Antibody Fv design against a putative ArsR family transcriptional regulator

The target is a putative ArsR family transcriptional regulator from bacteria.

Target sequence: MTATTDPSAAPECVHPEAVERVVRNAPAPAEVATVAALFKLLGDPTRARLLYALLEAGELCVCDLAAATGTSETTVSQALRLLRGADVVDGRREGRNVFYRLADSHVRMLLEVSRTHVSHPTGLEPR

Starting Fv, numbered sequentially along each chain: VH: QVQLQQSGAELVRPGTSVKISCKASGYTFTDYLMGWVKQRPGHGLEWIGDIHPFFGRTNYNEKFKGKATLTADTSSSTAYMQLSSLTSEDSAVYFCATENGELDYWGQGTTLTVSS VL: DIQMTQSSSSFSVSLGDRTTITCKASEDISNVLAWFQQKPGNAPRLLISGASTLQTGVPSRFSGSGSGKDYTLSITSLQTEDVATYYCQQGYDDLLTFGGGTKLEIK

Predicted complex (target, then binder):
Amino acid sequence: MTATTDPSAAPECVHPEAVERVVRNAPAPAEVATVAALFKLLGDPTRARLLYALLEAGELCVCDLAAATGTSETTVSQALRLLRGADVVDGRREGRNVFYRLADSHVRMLLEVSRTHVSHPTGLEPR
Amino acid sequence: QVQLQQSGAELVRPGTSVKISCKASGYTFTDYLMGWVKQRPGHGLEWIGDIHPFFGRTNYNEKFKGKATLTADTSSSTAYMQLSSLTSEDSAVYFCATENGELDYWGQGTTLTVSS
Amino acid sequence: DIQMTQSSSSFSVSLGDRTTITCKASEDISNVLAWFQQKPGNAPRLLISGASTLQTGVPSRFSGSGSGKDYTLSITSLQTEDVATYYCQQGYDDLLTFGGGTKLEIK
């Protein structure tokens, strides 16, 4: 390997081929923004508690979610409106109750993987 | 300090459309829904609908489907409501408000007058 | 839709009096209820959330109570600045609805 001594050359990146591959295959800026906004939405402890309650139970109404999480009905309703606005949860009316559930299997998988990740003892989980 | 600044009063003819703006400041625009409310003299408050300013999902009062169209522009932190096929019954004050189950912070209102 | 009914459209009240405004929901709304004050020419102001939680900067003479379908806004020792229209609003389902409003006037 020959070292360059050209004083006009700017320092090069360590892995220029990998850098080019990343740039070439980068997701669209709008997709990255959407993923970031989703994680920001999920990054609230109250919203997280509600989502894990729905993961466990399948469907719950506002009163049941409040009881299950120790959270006021107003706080639950507020969080669910925001989560539904982002298609993270779904509501269906049955009689006089609205029952909420996780919107799809991808939301369920995200919550399950996140829980697994944070519960790792000392990094023993296979990649 | 949360502020919602709405566009100015509008005087328009029946059958036209109008677009009312609501510029947000003092909070993260994408953290809350933006709600819209109609108030006619003597008729109290009517919720029109809301929008998630980033994801764009809307929820409308059935009375306003086809009448109101809610949009948002995250780059300018501005929500919009377009009202179409205007009639004299659309003459009212229209408010935007941050929505988190309740309508917490309100714009100053935009007076719309539809006159032939 | 959940209908919200305020039984009185207006009251004439004396300064210093205690007054109450009632709001009835057509369905159990589990305390997901707000109270608003609106003075002429102004936007509504949130006074109370969650049926009973007083908002920052709202005088302590205001209080909210109730459960299920029946809710009450109370004003003790009425002041001149309390002359306004008061609205209840439910947020229990995905459609927000307001009561018809109750106007307080000075006797």
């Amino acid at each position: 390997m020959t070292a360059t001594t050209d004083p006009s050359a700017a320092p090069e990146c360590v892995h220029p081929e990998a850098v080019e591959r990343v740039v070439r295959n980068a997701p669209a800026p709008a997709e990255v923004a959407t993923v970031a906004a989703l994680f920001k939405l999920l990054g609230d402890p109250t919203r997280a508690r509600l989502l894990y309650a729905l993961l466990e139970a399948g469907e719950l109404c506002v009163c049941d979610l409040a009881a299950a999480t120790g959270t006021s009905e107003t706080t639950v309703s507020q969080a669910l409106r925001l989560l539904r606005g982002a298609d993270v949860v779904d509501g269906r009316r049955e009689g006089r109750n609205v029952f909420y559930r996780l919107a799809d299997s991808h939301v369920r998988m995200l919550l399950e993987v996140s829980r697994t990740h944070v519960s790792h003892p000392t990094g023993l989980e296979p990649r | 300090q949360v502020q919602l600044q709405q566009s100015g009063a509008e005087l328009v003819r029946p059958g036209t459309s109008v677009k009312i703006s609501c510029k947000a400041s003092g909070y993260t625009f994408t953290d809350y829904l933006m709600g819209w409310v109609k108030q006619r003299p003597g008729h109290g408050l009517e919720w029109i609908g809301d929008i998630h300013p980033f994801f764009g999902r809307t929820n409308y009062n059935e009375k306003f489907k086809g009448k109101a169209t809610l949009t948002a522009d995250t780059s300018s932190s501005t929500a919009y409501m377009q009202l179409s096929s205007l009639t004299s019954e659309d003459s009212a004050v229209y408010f935007c408000a941050t929505e988190n189950g309740e309508l917490d912070y309100w714009g100053q209102g935009t007076t719309l007058t539809v006159s032939s | 839709d959940i209908q919200m009914t305020q039984s009185s459209s207006s009251f004439s009240v004396s300064l210093g009096d205690r007054t109450t405004i009632t709001c009835k929901a057509s369905e159990d709304i589990s305390n997901v209820l707000a109270w608003f004050q609106q003075k002429p020419g102004n936007a509504p102001r949130l006074l109370i959330s969650g049926a009973s939680t007083l908002q920052t900067g709202v005088p302590s003479r205001f209080s909210g109570s109730g459960s299920g379908k029946d809710y009450t806004l109370s004003i003790t020792s009425l002041q001149t600045e309390d002359v306004a229209t008061y609205y209840c609003q439910q947020g229990y389902d995905d459609l927000l609805t307001f009561g018809g409003g109750t106007k307080l006037e000075i006797k």

All structures and binding effects here are computed estimates that only experiments could confirm.

The light V32A swap decreases the binder's predicted affinity. Val32, in CDR-L1, rests against the target's Glu73, Thr74 and Ser77, whereas the alanine mutant cannot be docked with confidence. A single methyl group probably covers too little of this helix surface.

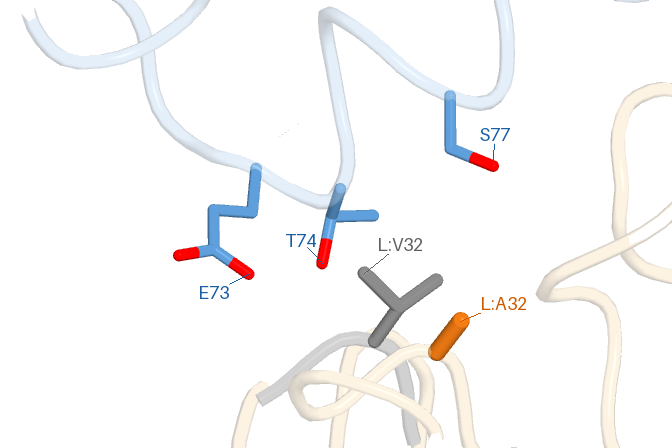
Light V32A beside target Glu73, Thr74 and Ser77, with the old side chain in gray, the new one in orange and target residues in blue. The close-ups each come from a single predicted structure, whose polar contacts are dashed; only those that persist from model to model count as bonds in the text.

The light D93Y mutant shows essentially unchanged predicted binding and is not kept. Asp93, in CDR-L3, forms a salt bridge with the target's Arg93. Tyrosine gives that up but retains a backbone hydrogen bond to target Arg81, lies against Arg96, Asn97 and Val98, and hydrogen-bonds to the Arg96 backbone. The new contacts may offset the lost charge pair.

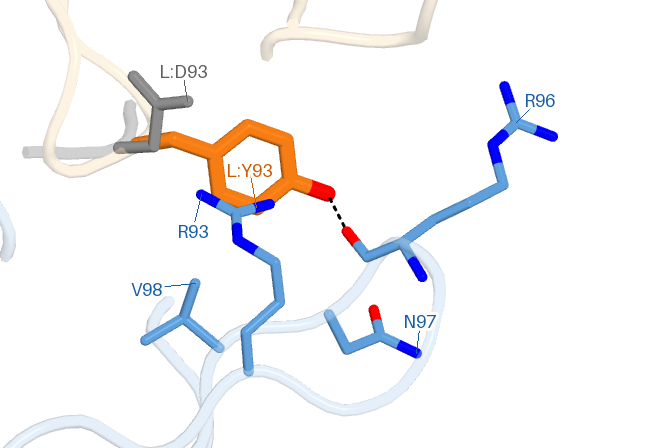
Light D93Y with target Arg93, Arg96, Asn97 and Val98.

If light Y92L is introduced, the prediction is no real change in binding, and the parent sequence stays. Tyrosine and leucine at this CDR-L3 position both touch the target's Val62, suggesting that a sizeable nonpolar surface is enough.

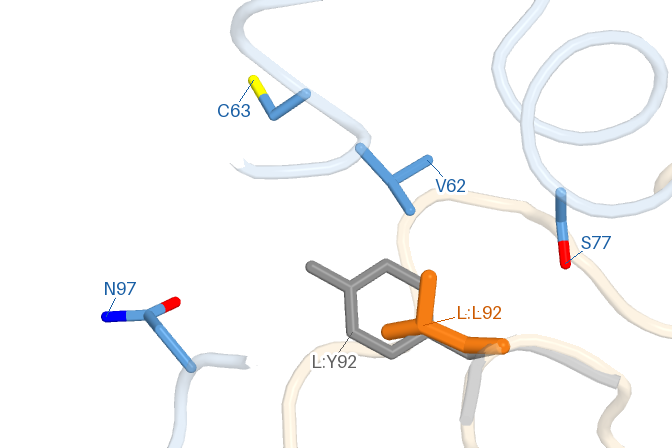
Light Y92L with target Val62, Cys63, Ser77 and Asn97.

Predicted affinity following heavy L33A turns out much lower. Leu33, in CDR-H1, sits against the target's Arg81 and Leu82, and with alanine the complex has no reliable placement. Leucine likely supplies hydrophobic cover for Leu82 and the aliphatic stem of Arg81.

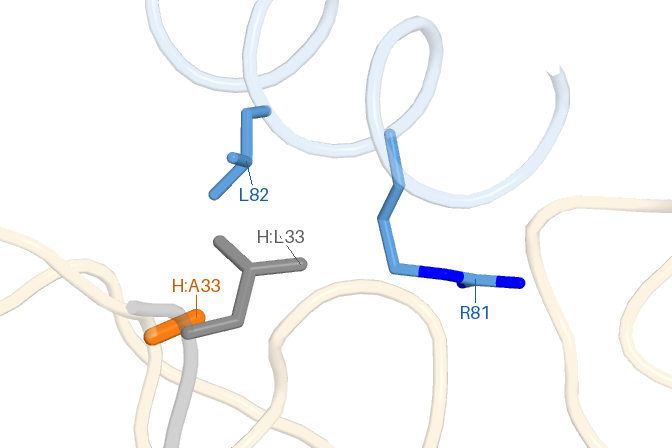
Heavy L33A with target Arg81 and Leu82.

The predicted effect of heavy F55V on target engagement is a large reduction. Phe55, in CDR-H2, contacts the target's Ala37 and Ala86, while the valine mutant yields no trustworthy pose. Valine is also hydrophobic but may be too short to reach these small residues.

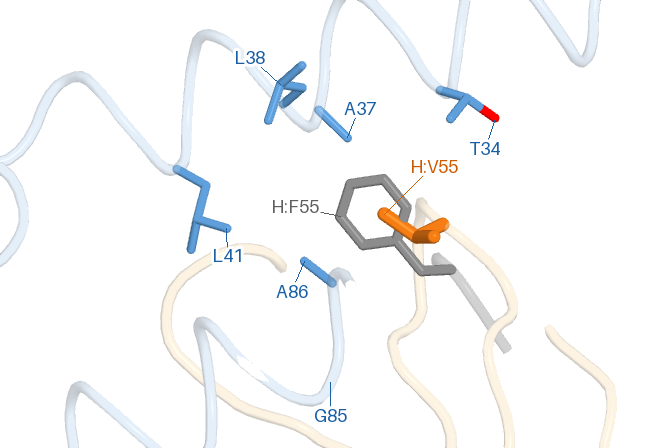
Heavy F55V with target Thr34, Ala37, Leu38, Leu41, Gly85 and Ala86.

The heavy G101N swap greatly increases predicted affinity, and this mutant becomes the parent sequence. Gly101, in CDR-H3, only grazes the target's Gln78 and Arg81, whereas Asn101 makes a backbone hydrogen bond to Gln78. Heavy Glu102 loses its own bond to Gln78, and heavy Arg57 no longer sits close to the like-charged target Arg84. Trading one hydrogen bond for another hardly explains so large a gain, so a better-seated loop or the eased repulsion may contribute.

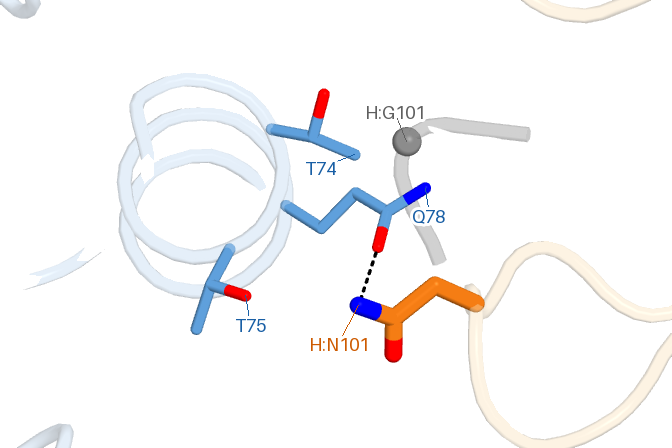
Heavy G101N with target Thr74, Thr75 and Gln78, the old binder overlaid on the new pose.

The heavy H52V mutant shows far poorer predicted binding. Both residues touch the target's Gly85, so the direct contact does not account for the drop. The salt bridge from heavy Asp50 to target Arg84 disappears, however, hinting that histidine helps hold CDR-H2 in position.

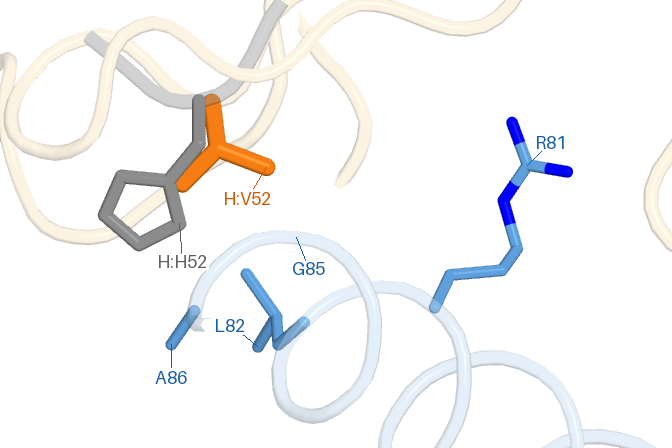
Heavy H52V with target Arg81, Leu82, Gly85 and Ala86.

If light D93V is introduced, binding is expected to be severely impaired. In the current parent sequence, Asp93 holds the target's Arg93 through a salt bridge and a backbone hydrogen bond. Valine instead touches target Val98 and makes a backbone bond to Arg81. Light Glu27 takes over the pairing with Arg93, but the bridge from heavy Asp50 to target Arg84 breaks, heavy Arg57 nears Arg84 again, and CDR-L1 loses some packing. Since tyrosine was tolerated in the earlier background, lost charge is probably not the whole cause; valine may shift the interface while offering less in return.

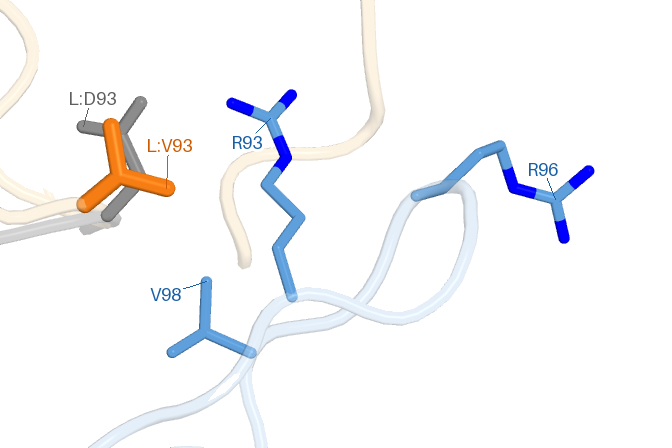
Light D93V with target Arg93, Arg96 and Val98.

Predicted affinity following light S30Y turns out about the same, so the swap is not carried forward. Ser30, in CDR-L1, touches the target's Glu73, and tyrosine extends that contact to Cys63. There appears to be room for a ring here, but little reward for it.

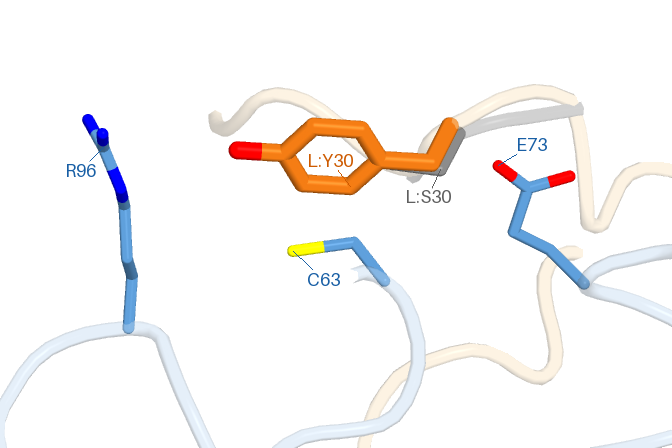
Light S30Y with target Cys63, Glu73 and Arg96.

Target engagement with light L95V is predicted to fall sharply relative to the parent sequence. Leu95, in CDR-L3, leans on the target's Arg93, while the shorter valine keeps no stable contact. Heavy Asp50 and Asn59 also let go of target Arg84, and heavy Arg57 moves close to it. Leucine's reach may therefore steady the interface across both chains.

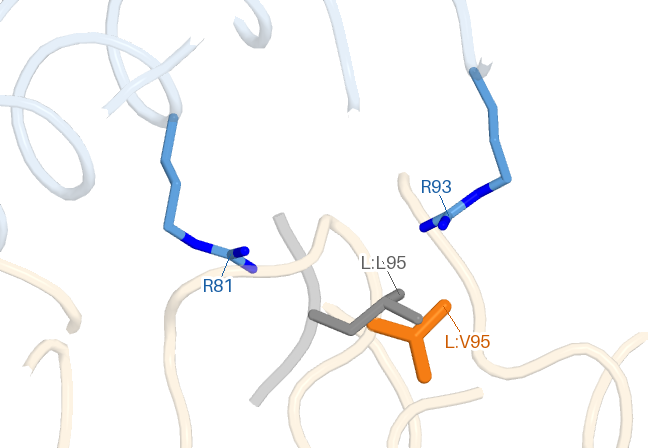
Light L95V with target Arg81 and Arg93.

The heavy F54I swap increases predicted affinity and joins the parent sequence. Isoleucine covers the same target residues as phenylalanine: Ala33, Thr34 and Ala37. The new contacts appear nearby, where heavy Phe55 adds target Thr34 and Leu38, and heavy Asp31 settles against target Lys40. A more compact hydrophobic side chain may let its neighbors approach the helix more closely.

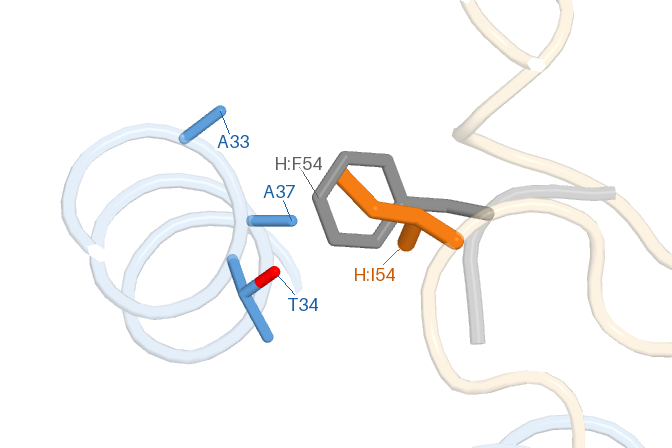
Heavy F54I with target Ala33, Thr34 and Ala37.

The heavy F55D mutant shows much poorer predicted binding. Phe55 now spans the target's Thr34, Ala37, Leu38 and Ala86, and aspartate leaves the complex without a dependable pose. Like valine, it lacks the ring's bulk, and it also brings a charge to a mostly nonpolar patch.

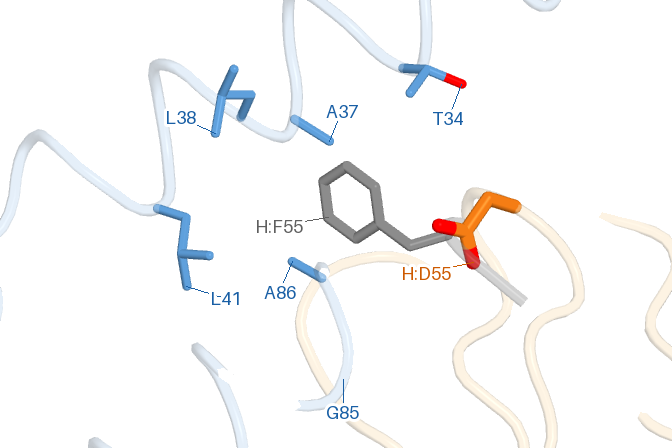
Heavy F55D with target Thr34, Ala37, Leu38, Leu41, Gly85 and Ala86.

If light Y92H is introduced, the predicted result is weaker binding. Tyr92 here rests on the target's Val62 and hydrogen-bonds to Asn97, whereas histidine merely brushes Val62 and Ser77. Leucine, tolerated earlier, cannot make a side-chain hydrogen bond, so the loss of nonpolar packing is the likelier cause.

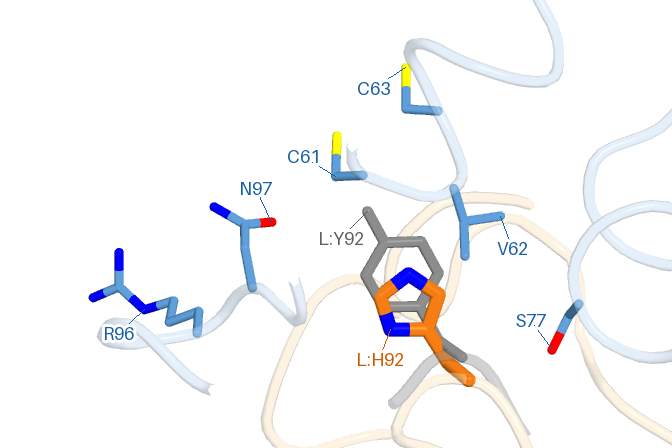
Light Y92H with target Cys61, Val62, Cys63, Ser77, Arg96 and Asn97.

Predicted affinity following heavy R57G turns out higher, and the swap is kept. Arg57, in CDR-H2, touches the target's Gly85 and forms a salt bridge with Asp87. Glycine gives up the bridge but makes a backbone-to-backbone hydrogen bond with Gly85, and heavy His52 gains contact with target Leu82. Removing a long, positive side chain near target Arg84 may let the loop lie closer.

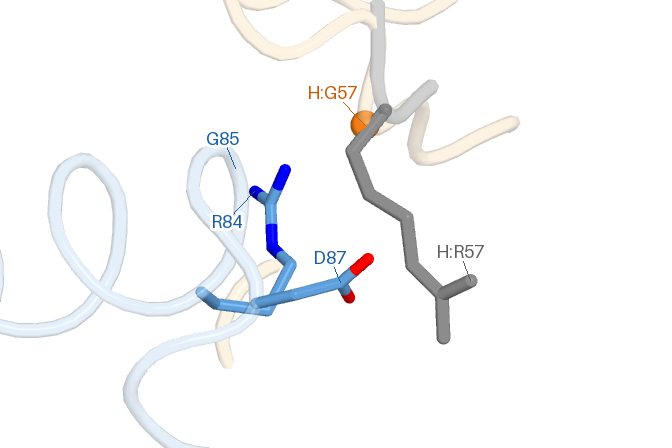
Heavy R57G with target Arg84, Gly85 and Asp87.

The best design overall carries heavy F54I, R57G and G101N with the light chain unchanged. It is predicted to bind far better than the starting Fv, with a confidently modelled interface.

Final sequence: VH: QVQLQQSGAELVRPGTSVKISCKASGYTFTDYLMGWVKQRPGHGLEWIGDIHPIFGGTNYNEKFKGKATLTADTSSSTAYMQLSSLTSEDSAVYFCATENNELDYWGQGTTLTVSS VL: DIQMTQSSSSFSVSLGDRTTITCKASEDISNVLAWFQQKPGNAPRLLISGASTLQTGVPSRFSGSGSGKDYTLSITSLQTEDVATYYCQQGYDDLLTFGGGTKLEIK

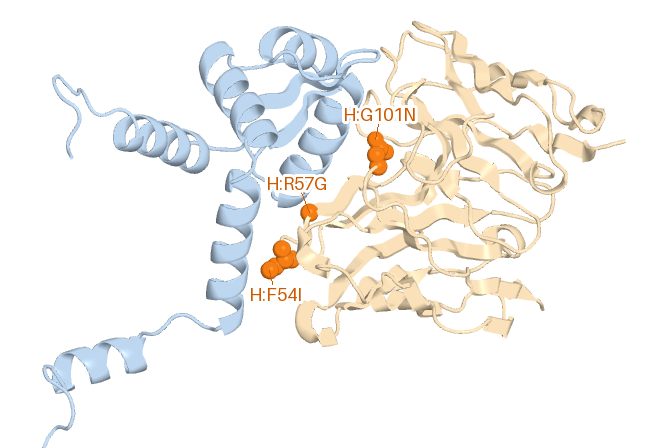
The final complex, with the target in pale blue, the binder in pale orange and the side chains that differ from the start as orange spheres.

The predictions favor hydrophobic side chains of the right size against this target's helices: heavy Leu33 on Arg81 and Leu82, heavy Phe55 on the Ala37, Leu38 and Ala86 patch, the more compact heavy Ile54 beside it, and light Val32 on Glu73, Thr74 and Ser77. They also favor light Leu95 against target Arg93, tyrosine or leucine at light 92 against target Val62, histidine at heavy 52, asparagine at heavy 101 near target Gln78, and glycine at heavy 57 against target Gly85.

Acidic residues meet the target's positive charges in the final model, with heavy Asp31 on Lys40, heavy Asp50, heavy Glu99 and light Asp94 around Arg81 and Arg84, and light Asp93 on Arg93. Of these, only light 93 was varied. The predictions argue against shrinking heavy 33 or 55 and light 32 or 95, and against aspartate at heavy 55, histidine at light 92, and valine at heavy 52 or light 93.